A minibinder against a CheW-like domain

Our target is a CheW-like domain-containing protein, with this sequence: MDQQELQHLITVSTGFIDAYIIECHQQVPMLLPQNIVLSAMDVKNGIKHIEWHDVKLPVYSIHNEIDSRAVALVIESEDISQRFALMCKSMPVSVRLRISEVVDENEDIQESLKHPTVFKYVRMDNQRYHVPNLQYIQDSLHL

We start from this 74-residue minibinder: NEEEEEEKLLRRYAILLLPFYYPYLFSKGDDDDEDEEERKKRRKERRKAFKEFKEKFDSKSNEEILKFLLWLMQ

Folding the sequences together gives this model.
Amino acid sequence: MDQQELQHLITVSTGFIDAYIIECHQQVPMLLPQNIVLSAMDVKNGIKHIEWHDVKLPVYSIHNEIDSRAVALVIESEDISQRFALMCKSMPVSVRLRISEVVDENEDIQESLKHPTVFKYVRMDNQRYHVPNLQYIQDSLHL
Amino acid sequence: NEEEEEEKLLRRYAILLLPFYYPYLFSKGDDDDEDEEERKKRRKERRKAFKEFKEKFDSKSNEEILKFLLWLMQ
Repeated sequence: MDQQELQHLITVSTGFIDAYIIECHQQVPMLLPQNIVLSAMDVKNGIKHIEWHDVKLPVYSIHNEIDSRAVALVIESEDISQRFALMCKSMPVSVRLRISEVVDENEDIQESLKHPTVFKYVRMDNQRYHVPNLQYIQDSLHL
Repeated sequence: NEEEEEEKLLRRYAILLLPFYYPYLFSKGDDDDEDEEERKKRRKERRKAFKEFKEKFDSKSNEEILKFLLWLMQ
């Protein structure tokens, strides 16, 4: 595939993605494409690992709730050994995003929003969200 | 104009989709004649390259983004 073919495919795409919106502790909500979420599990809050199909996965928490239950999302990775779970407060909200209506933001807009877990901030309908840096999360889990 | 709109769509696509489709790109290229050690080495190199790409994303032109994608898909 050459450069012109790739640009053309991107231009003629439907321009939609199916995503989850996930609330985060002391951060704007996270956007995740639905297709990288392999499973959602109701689990005990505070666990450091989950078992999924006989594989033990490390858990990364994005909430700070003290409830006894939480939801773990199994996240696909570039290598099977780098899969992990995101611990969320509750089941994420499904949305269908029109790519043309999403606005990226410059990183210098607000100093308080600079975090190593964030790849980019975006706005939709005058609300701010973040696209996570999943590799940073994997590094934090020693994957 | 139309050309400017296409450039905006490319960058937004790269922001929203490419970091999430990266795992699938590597899966598509891994299953052929390579032994396991070579596959692990190539994945490690691509992971490092993608990490550096994300860290400097704001400074990259559309041409640089497309060139990186083409390299990644080899």

The site has a hydrophobic stretch, including the target's Ile17, Leu32, Ile36, Ile99 and Phe119, which meets the binder's first helix and the loop after it. The binder's second and third helices reach the target's acidic Glu78, the third also reaches Asp79 and Asp139, and the fourth rests near the target's N-terminus. All the structures and binding outcomes we discuss are computed, not measured. Each design is compared with the parent sequence, meaning the best one so far.

Should we put aspartate in place of the binder's Glu6 and arginine in place of Lys51, recognition of the target is predicted to stay about the same. The shorter aspartate only grazes the target's Thr11, while arginine repeats lysine's salt bridge to the target's Asp139. Both charges are preserved, and we keep the parent sequence.

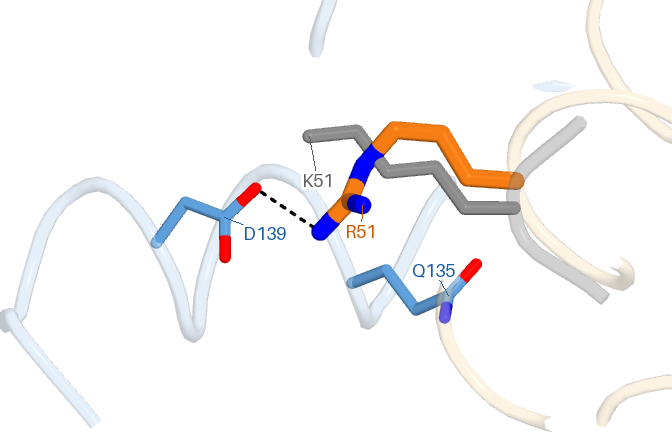
Arginine in place of Lys51 beside the target's Gln135 and Asp139, with the old side chain gray, the new one orange and target residues blue. In every panel, a dashed line is a polar contact in that particular model; the text counts only contacts that most of the models share.

Now set valine in place of Glu6, with tyrosine in place of Phe50, against the parent sequence: predicted binding favors the parent by a wide margin. The variant cannot be placed reliably. The old residues touch the target's Thr11 and, faintly, Gln135, which does little to explain so large a loss.

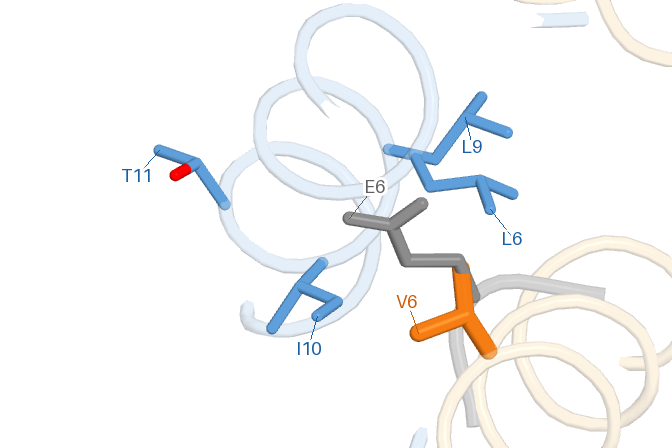
Valine in place of Glu6, near the target's Leu6, Ile10 and Thr11.

Compared with the parent sequence, the binder carrying phenylalanine in place of Leu17 and valine in place of Arg43 shows a large loss of predicted affinity. No dependable complex emerges. Leucine lies against the target's Ile17 and Ile99, where a rigid ring may not fit, and valine cannot reproduce arginine's salt bridge to the target's Asp79. Either could be responsible.

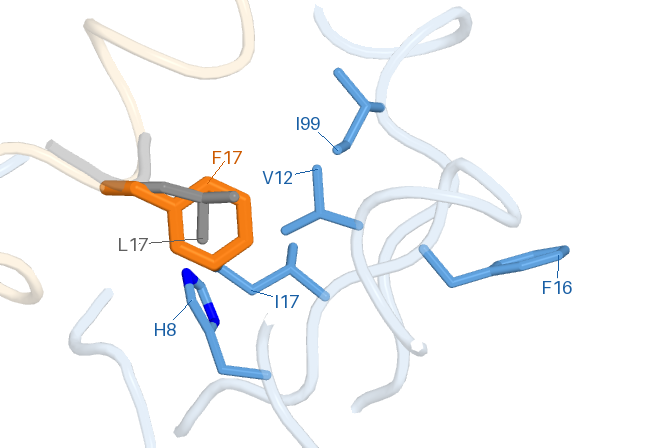
Phenylalanine in place of Leu17, near the target's Phe16, Ile17 and Ile99.

With lysine in place of Tyr24 and tryptophan in place of Asp58, recognition is expected to deteriorate sharply. The binding mode becomes uncertain. Tyrosine only brushes the target's Asn35, but aspartate pairs with the target's Lys120, and tryptophan has no charge to offer it.

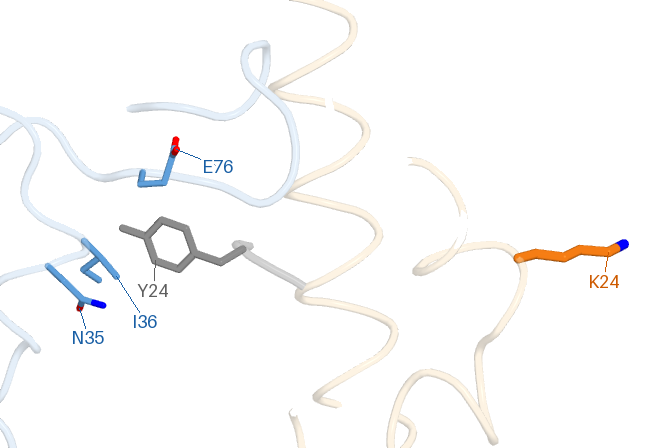
Lysine in place of Tyr24, laid onto the parent's pose near the target's Asn35, Ile36 and Glu76.

Between the design with glutamine in place of Tyr21 and threonine in place of Leu69 and its parent, the parent has a large advantage in modelled binding. The variant finds no trustworthy position. Tyr21 has no consistent partner, while Leu69 covers the target's Leu6. Smaller, polar side chains may weaken that packing or the binder's own fold.

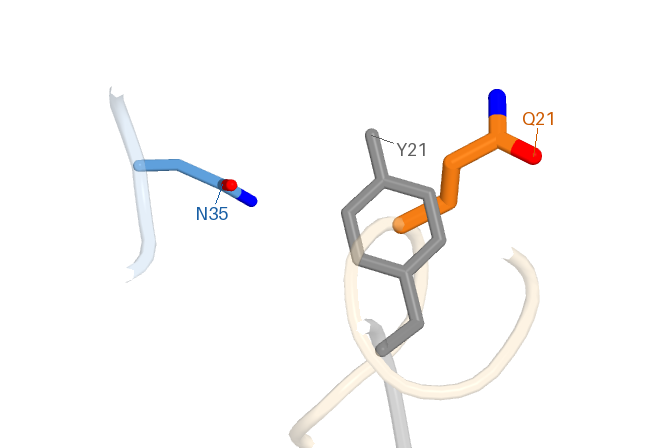
Glutamine in place of Tyr21, laid onto the parent's pose near the target's Asn35.

The binder with isoleucine in place of Leu10 and methionine in place of Lys54 shows lower predicted affinity than the parent sequence. Its placement is unresolved. Leucine meets the target's Ile10, and isoleucine, branched closer to the backbone, suits a helix less well. Methionine gives up lysine's hydrogen bonds to the target's Asn133 and Gln135. This pair cannot tell us which matters.

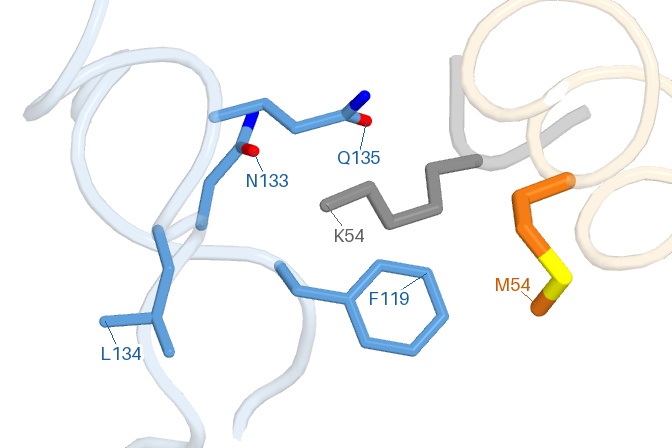
Methionine in place of Lys54, laid onto the parent's pose near the target's Phe119, Asn133 and Gln135.

If we put phenylalanine in place of Tyr24 and glycine in place of Asp58, predicted recognition falls steeply. Again there is no reliable complex. Phenylalanine removes only a hydroxyl, whereas glycine removes the partner of the target's Lys120 and can loosen a helix. Both designs lacking Asp58 point toward that salt bridge, though both also alter Tyr24.

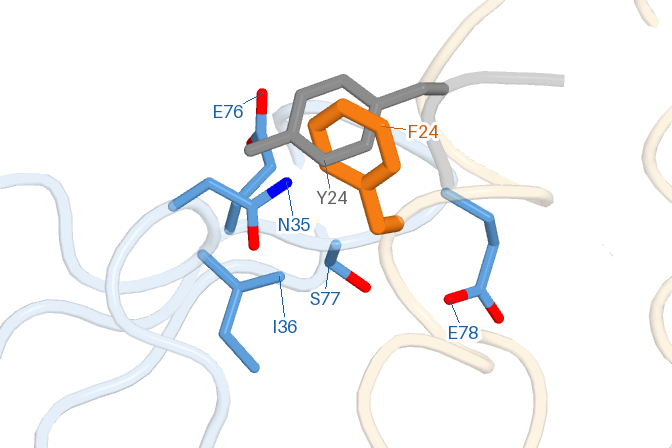
Phenylalanine in place of Tyr24, laid onto the parent's pose near the target's Asn35, Ile36 and Glu78.

Take leucine in place of Glu6 and asparagine in place of Leu16: in computed binding, the parent sequence is far ahead. The variant has no settled orientation. Leu16 sits against the target's Ile99 and Val102, where an amide would probably shed water without gaining hydrogen bonds, though the substitution at position 6 may contribute.

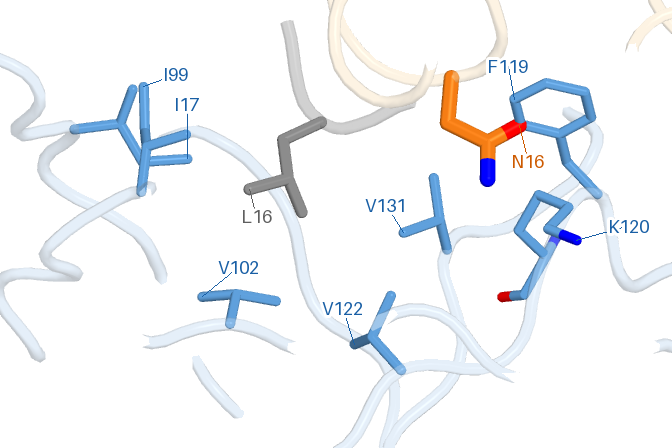
Asparagine in place of Leu16, laid onto the parent's pose near the target's Ile17, Ile99 and Val102.

Relative to the parent sequence, the binder carrying leucine in place of Pro23 and valine in place of Leu70 gains predicted affinity. Proline lies against the target's Ser77 and Glu78, whereas leucine reaches Asn35 and Ile36. Valine trades the target's Met1 for Leu6, and the binder's Tyr21 gains a hydrogen bond to the target's Glu78. Better hydrophobic packing plausibly outweighs the salt bridge that the binder's Lys51 loses. This becomes the parent sequence.

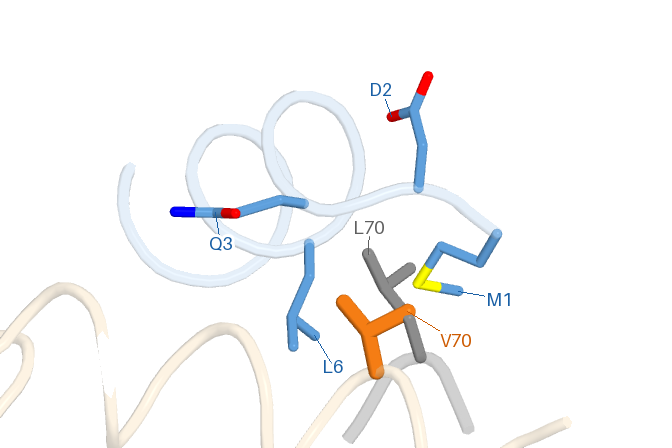
Valine in place of Leu70, beside the target's Met1, Asp2, Gln3 and Leu6.

Should phenylalanine go in place of Leu9 and glutamate in place of Ile15, recognition is predicted to be much poorer. No convincing arrangement appears. Leu9 only skims the target, so a ring might crowd it. Ile15 lies against the target's Asp104 and Lys120, and glutamate may be repelled by the first despite the attraction of the second.

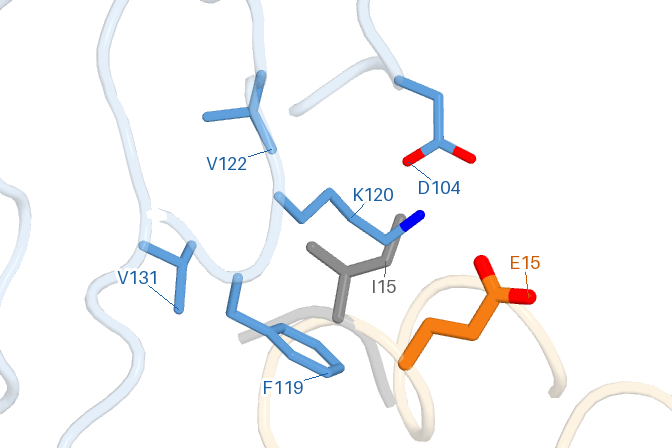
Glutamate in place of Ile15, near the target's Asp104, Phe119 and Lys120.

Weigh serine in place of Arg47 and histidine in place of Phe50 against the parent sequence, and predicted binding strongly favors the parent. Serine hydrogen-bonds to the target's Gln135, but loses arginine's hydrogen bond to Gln138 and salt bridge to Asp139. The binder's Arg43 also releases the target's Asp79. Histidine stays as marginal a contact as phenylalanine, so lost charge pairing is a likely explanation.

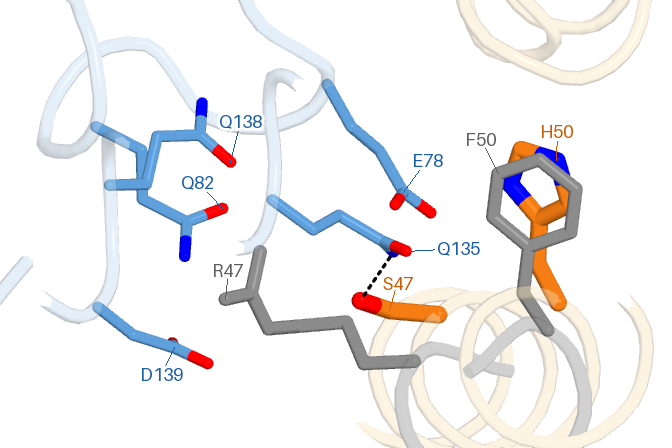
Serine in place of Arg47 and histidine in place of Phe50, near the target's Gln135, Gln138 and Asp139.

Compared with its parent, the binder with alanine in place of Leu9 and tyrosine in place of Arg12 loses predicted affinity. Arginine hydrogen-bonds to the target's backbone at Ser100 and Val102; tyrosine bonds further along, at Asp104. Alanine keeps only a faint touch on the target's Ile10. The binder's Pro19 and Phe20 lose contact with the target's Phe119 and Leu32, respectively, suggesting a less snug fit.

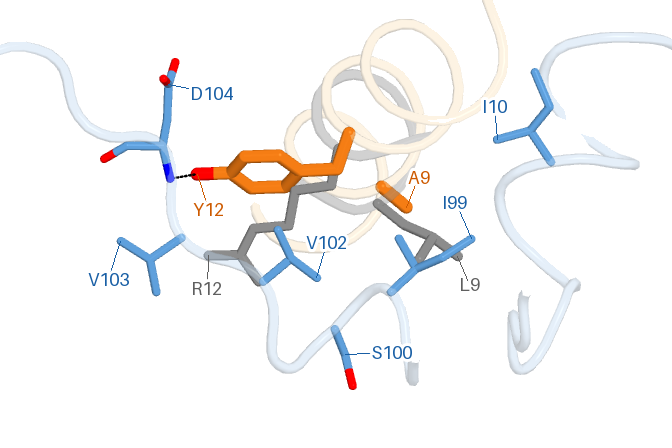
Tyrosine in place of Arg12 and alanine in place of Leu9, near the target's Ile10, Ser100, Val102 and Asp104.

With asparagine in place of Arg46 and tryptophan in place of Lys54, recognition is expected to decline. In this parent, Arg46 forms a salt bridge with the target's Glu78. Asparagine makes no lasting contact, and the binder's Tyr21 and Arg43 lose their hold on that glutamate too. Tryptophan still meets the target's Phe119, without lysine's hydrogen bonds. The loosening around Glu78 may be the main cost.

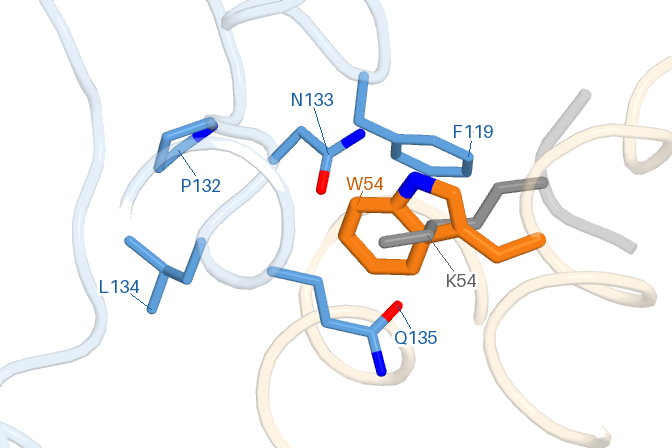
Tryptophan in place of Lys54, beside the target's Phe119, Asn133 and Gln135.

Match methionine in place of Leu17 and isoleucine in place of Phe50 against the parent sequence, and the predicted advantage goes to the variant. Here position 17 has no stable target contact before or after, and position 50 still just grazes the target's Gln135. The contacts do not explain the gain. We carry both substitutions into the new parent sequence.

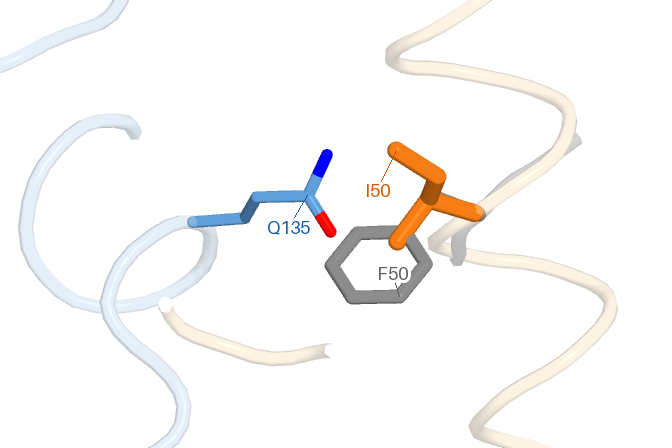
Isoleucine in place of Phe50, near the target's Gln135.

The binder carrying methionine in place of Glu6 and threonine in place of Asp35 shows essentially the same predicted affinity as its parent. Methionine adds packing against the target's Gln7 and Thr11, while the binder's position 35 stays out of contact. An extra contact evidently need not help, and the parent sequence stands.

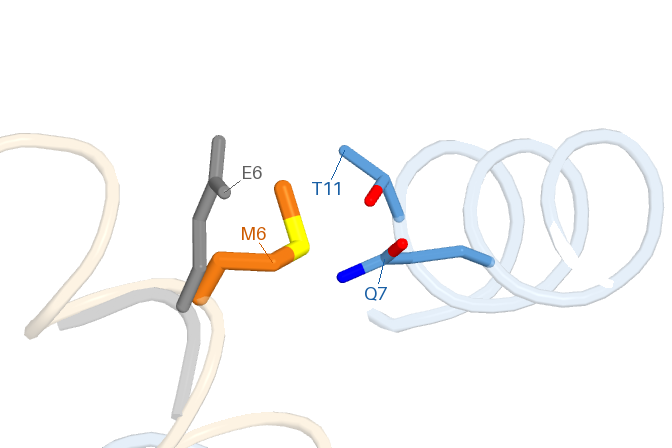
Methionine in place of Glu6, beside the target's Gln7 and Thr11.

If arginine goes in place of Lys8 and alanine in place of Tyr22, modelled recognition deteriorates greatly. Neither lysine nor arginine holds the target steadily. Tyrosine, however, spreads across the target's Ile36, Glu76, Ser77 and Glu78 and hydrogen-bonds to the Glu76 backbone. Alanine loses nearly all of this, and the binder's neighboring Tyr21 and Leu23 lose contacts too, so the missing ring is the likelier cause.

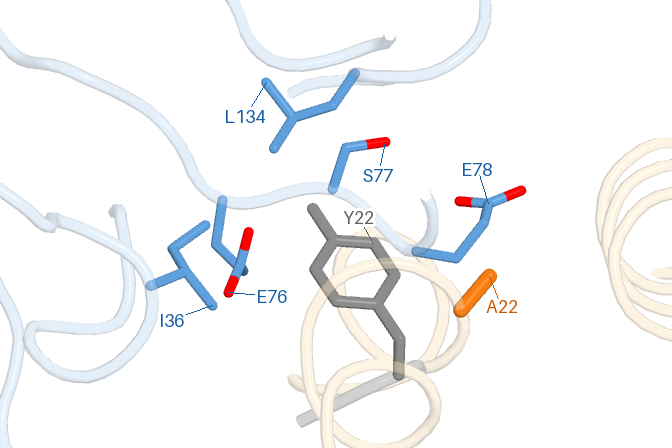
Alanine in place of Tyr22, near the target's Ile36, Glu76, Ser77 and Glu78.

For leucine in place of Phe20 and phenylalanine in place of Leu69, the predicted binding advantage lies with the parent sequence. Phe20 nestles among the target's Leu32, Pro33, Ile36, Val131, Pro132 and Leu134. Leucine reaches only the side formed by Pro33, Asn35 and Ile36. Firmer contact between the new Phe69 and the target's Leu6 apparently cannot make up for an underfilled pocket.

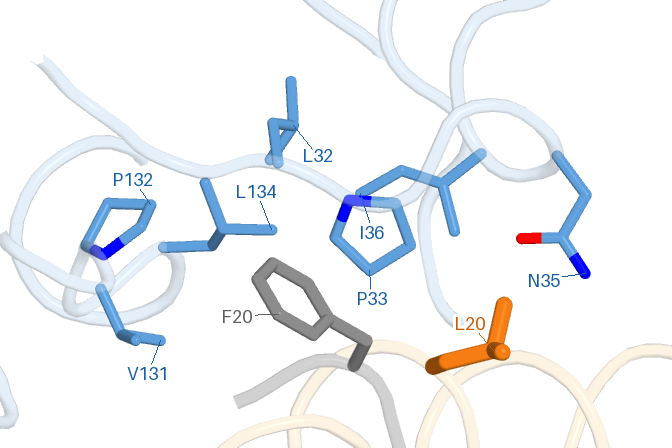
Leucine in place of Phe20, among the target's Leu32, Pro33, Ile36, Val131 and Leu134.

In comparison to the parent sequence, the binder with asparagine in place of Arg12 and methionine in place of Lys54 gains predicted affinity. Arginine here hydrogen-bonds to the target's backbone at Ser100; the shorter asparagine bonds at Ile99 and Val102, and the binder's Lys8 takes over Ser100. Methionine lies against the target's Phe119 and Asn133, while the binder's Met17 and Leu18 gain contacts with the target's Pro33 and Phe119. The first helix may be seated more closely. Methionine 54 appeared earlier in a poorer design, so its value may depend on context. We keep both substitutions.

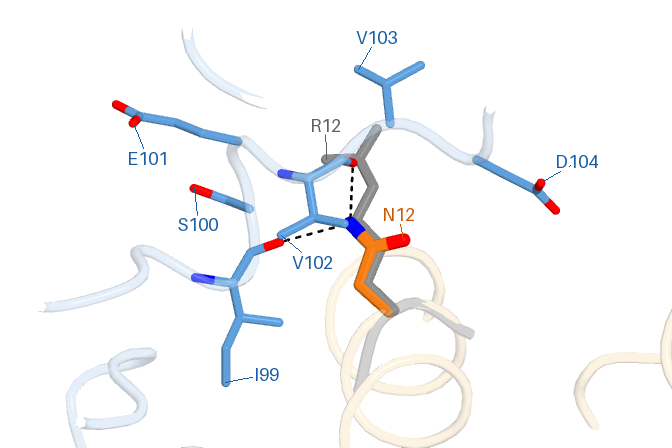
Asparagine in place of Arg12, beside the target's Ile99, Ser100 and Val102.

That design is the best overall, with a confidently modelled interface and far better predicted binding than the start. It carries Asn12, Met17, Leu23, Ile50, Met54 and Val70: NEEEEEEKLLRNYAILMLPFYYLYLFSKGDDDDEDEEERKKRRKERRKAIKEFMEKFDSKSNEEILKFLVWLMQ

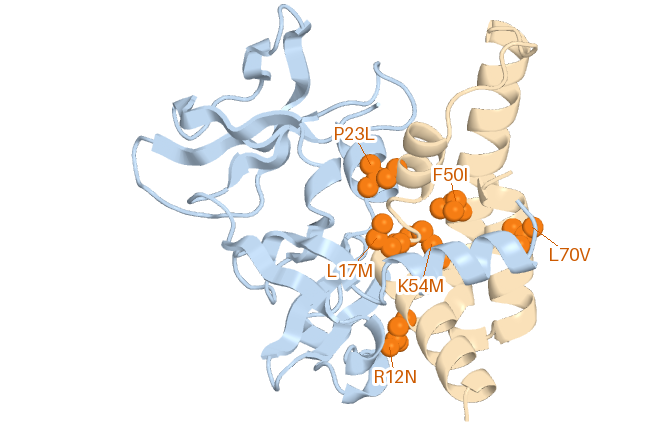
The whole final complex, with the target pale blue, the binder pale orange and side chains that differ from the start as orange spheres.

So what does this target want? Because substitutions come in pairs, individual preferences remain inferences. The predictions favor a hydrophobic center: the binder's Phe20 filling the pocket around the target's Leu32 and Val131, Tyr22 and Leu23 covering the target's Ile36, and nonpolar side chains at binder positions 15 to 17. They favor a compact hydrogen-bonding residue at binder position 12 facing the target's backbone, and modest hydrophobic residues at 54 and 70, against the target's Phe119 and Leu6.

Around that center they favor complementary charges, with the binder's Arg43, Arg46 and Arg47 meeting the target's Asp79, Glu78 and Asp139, and the binder's Asp58 meeting the target's Lys120. They argue against breaking those pairs, shrinking the rings at binder positions 20 and 22, or placing polar side chains at 15 and 16.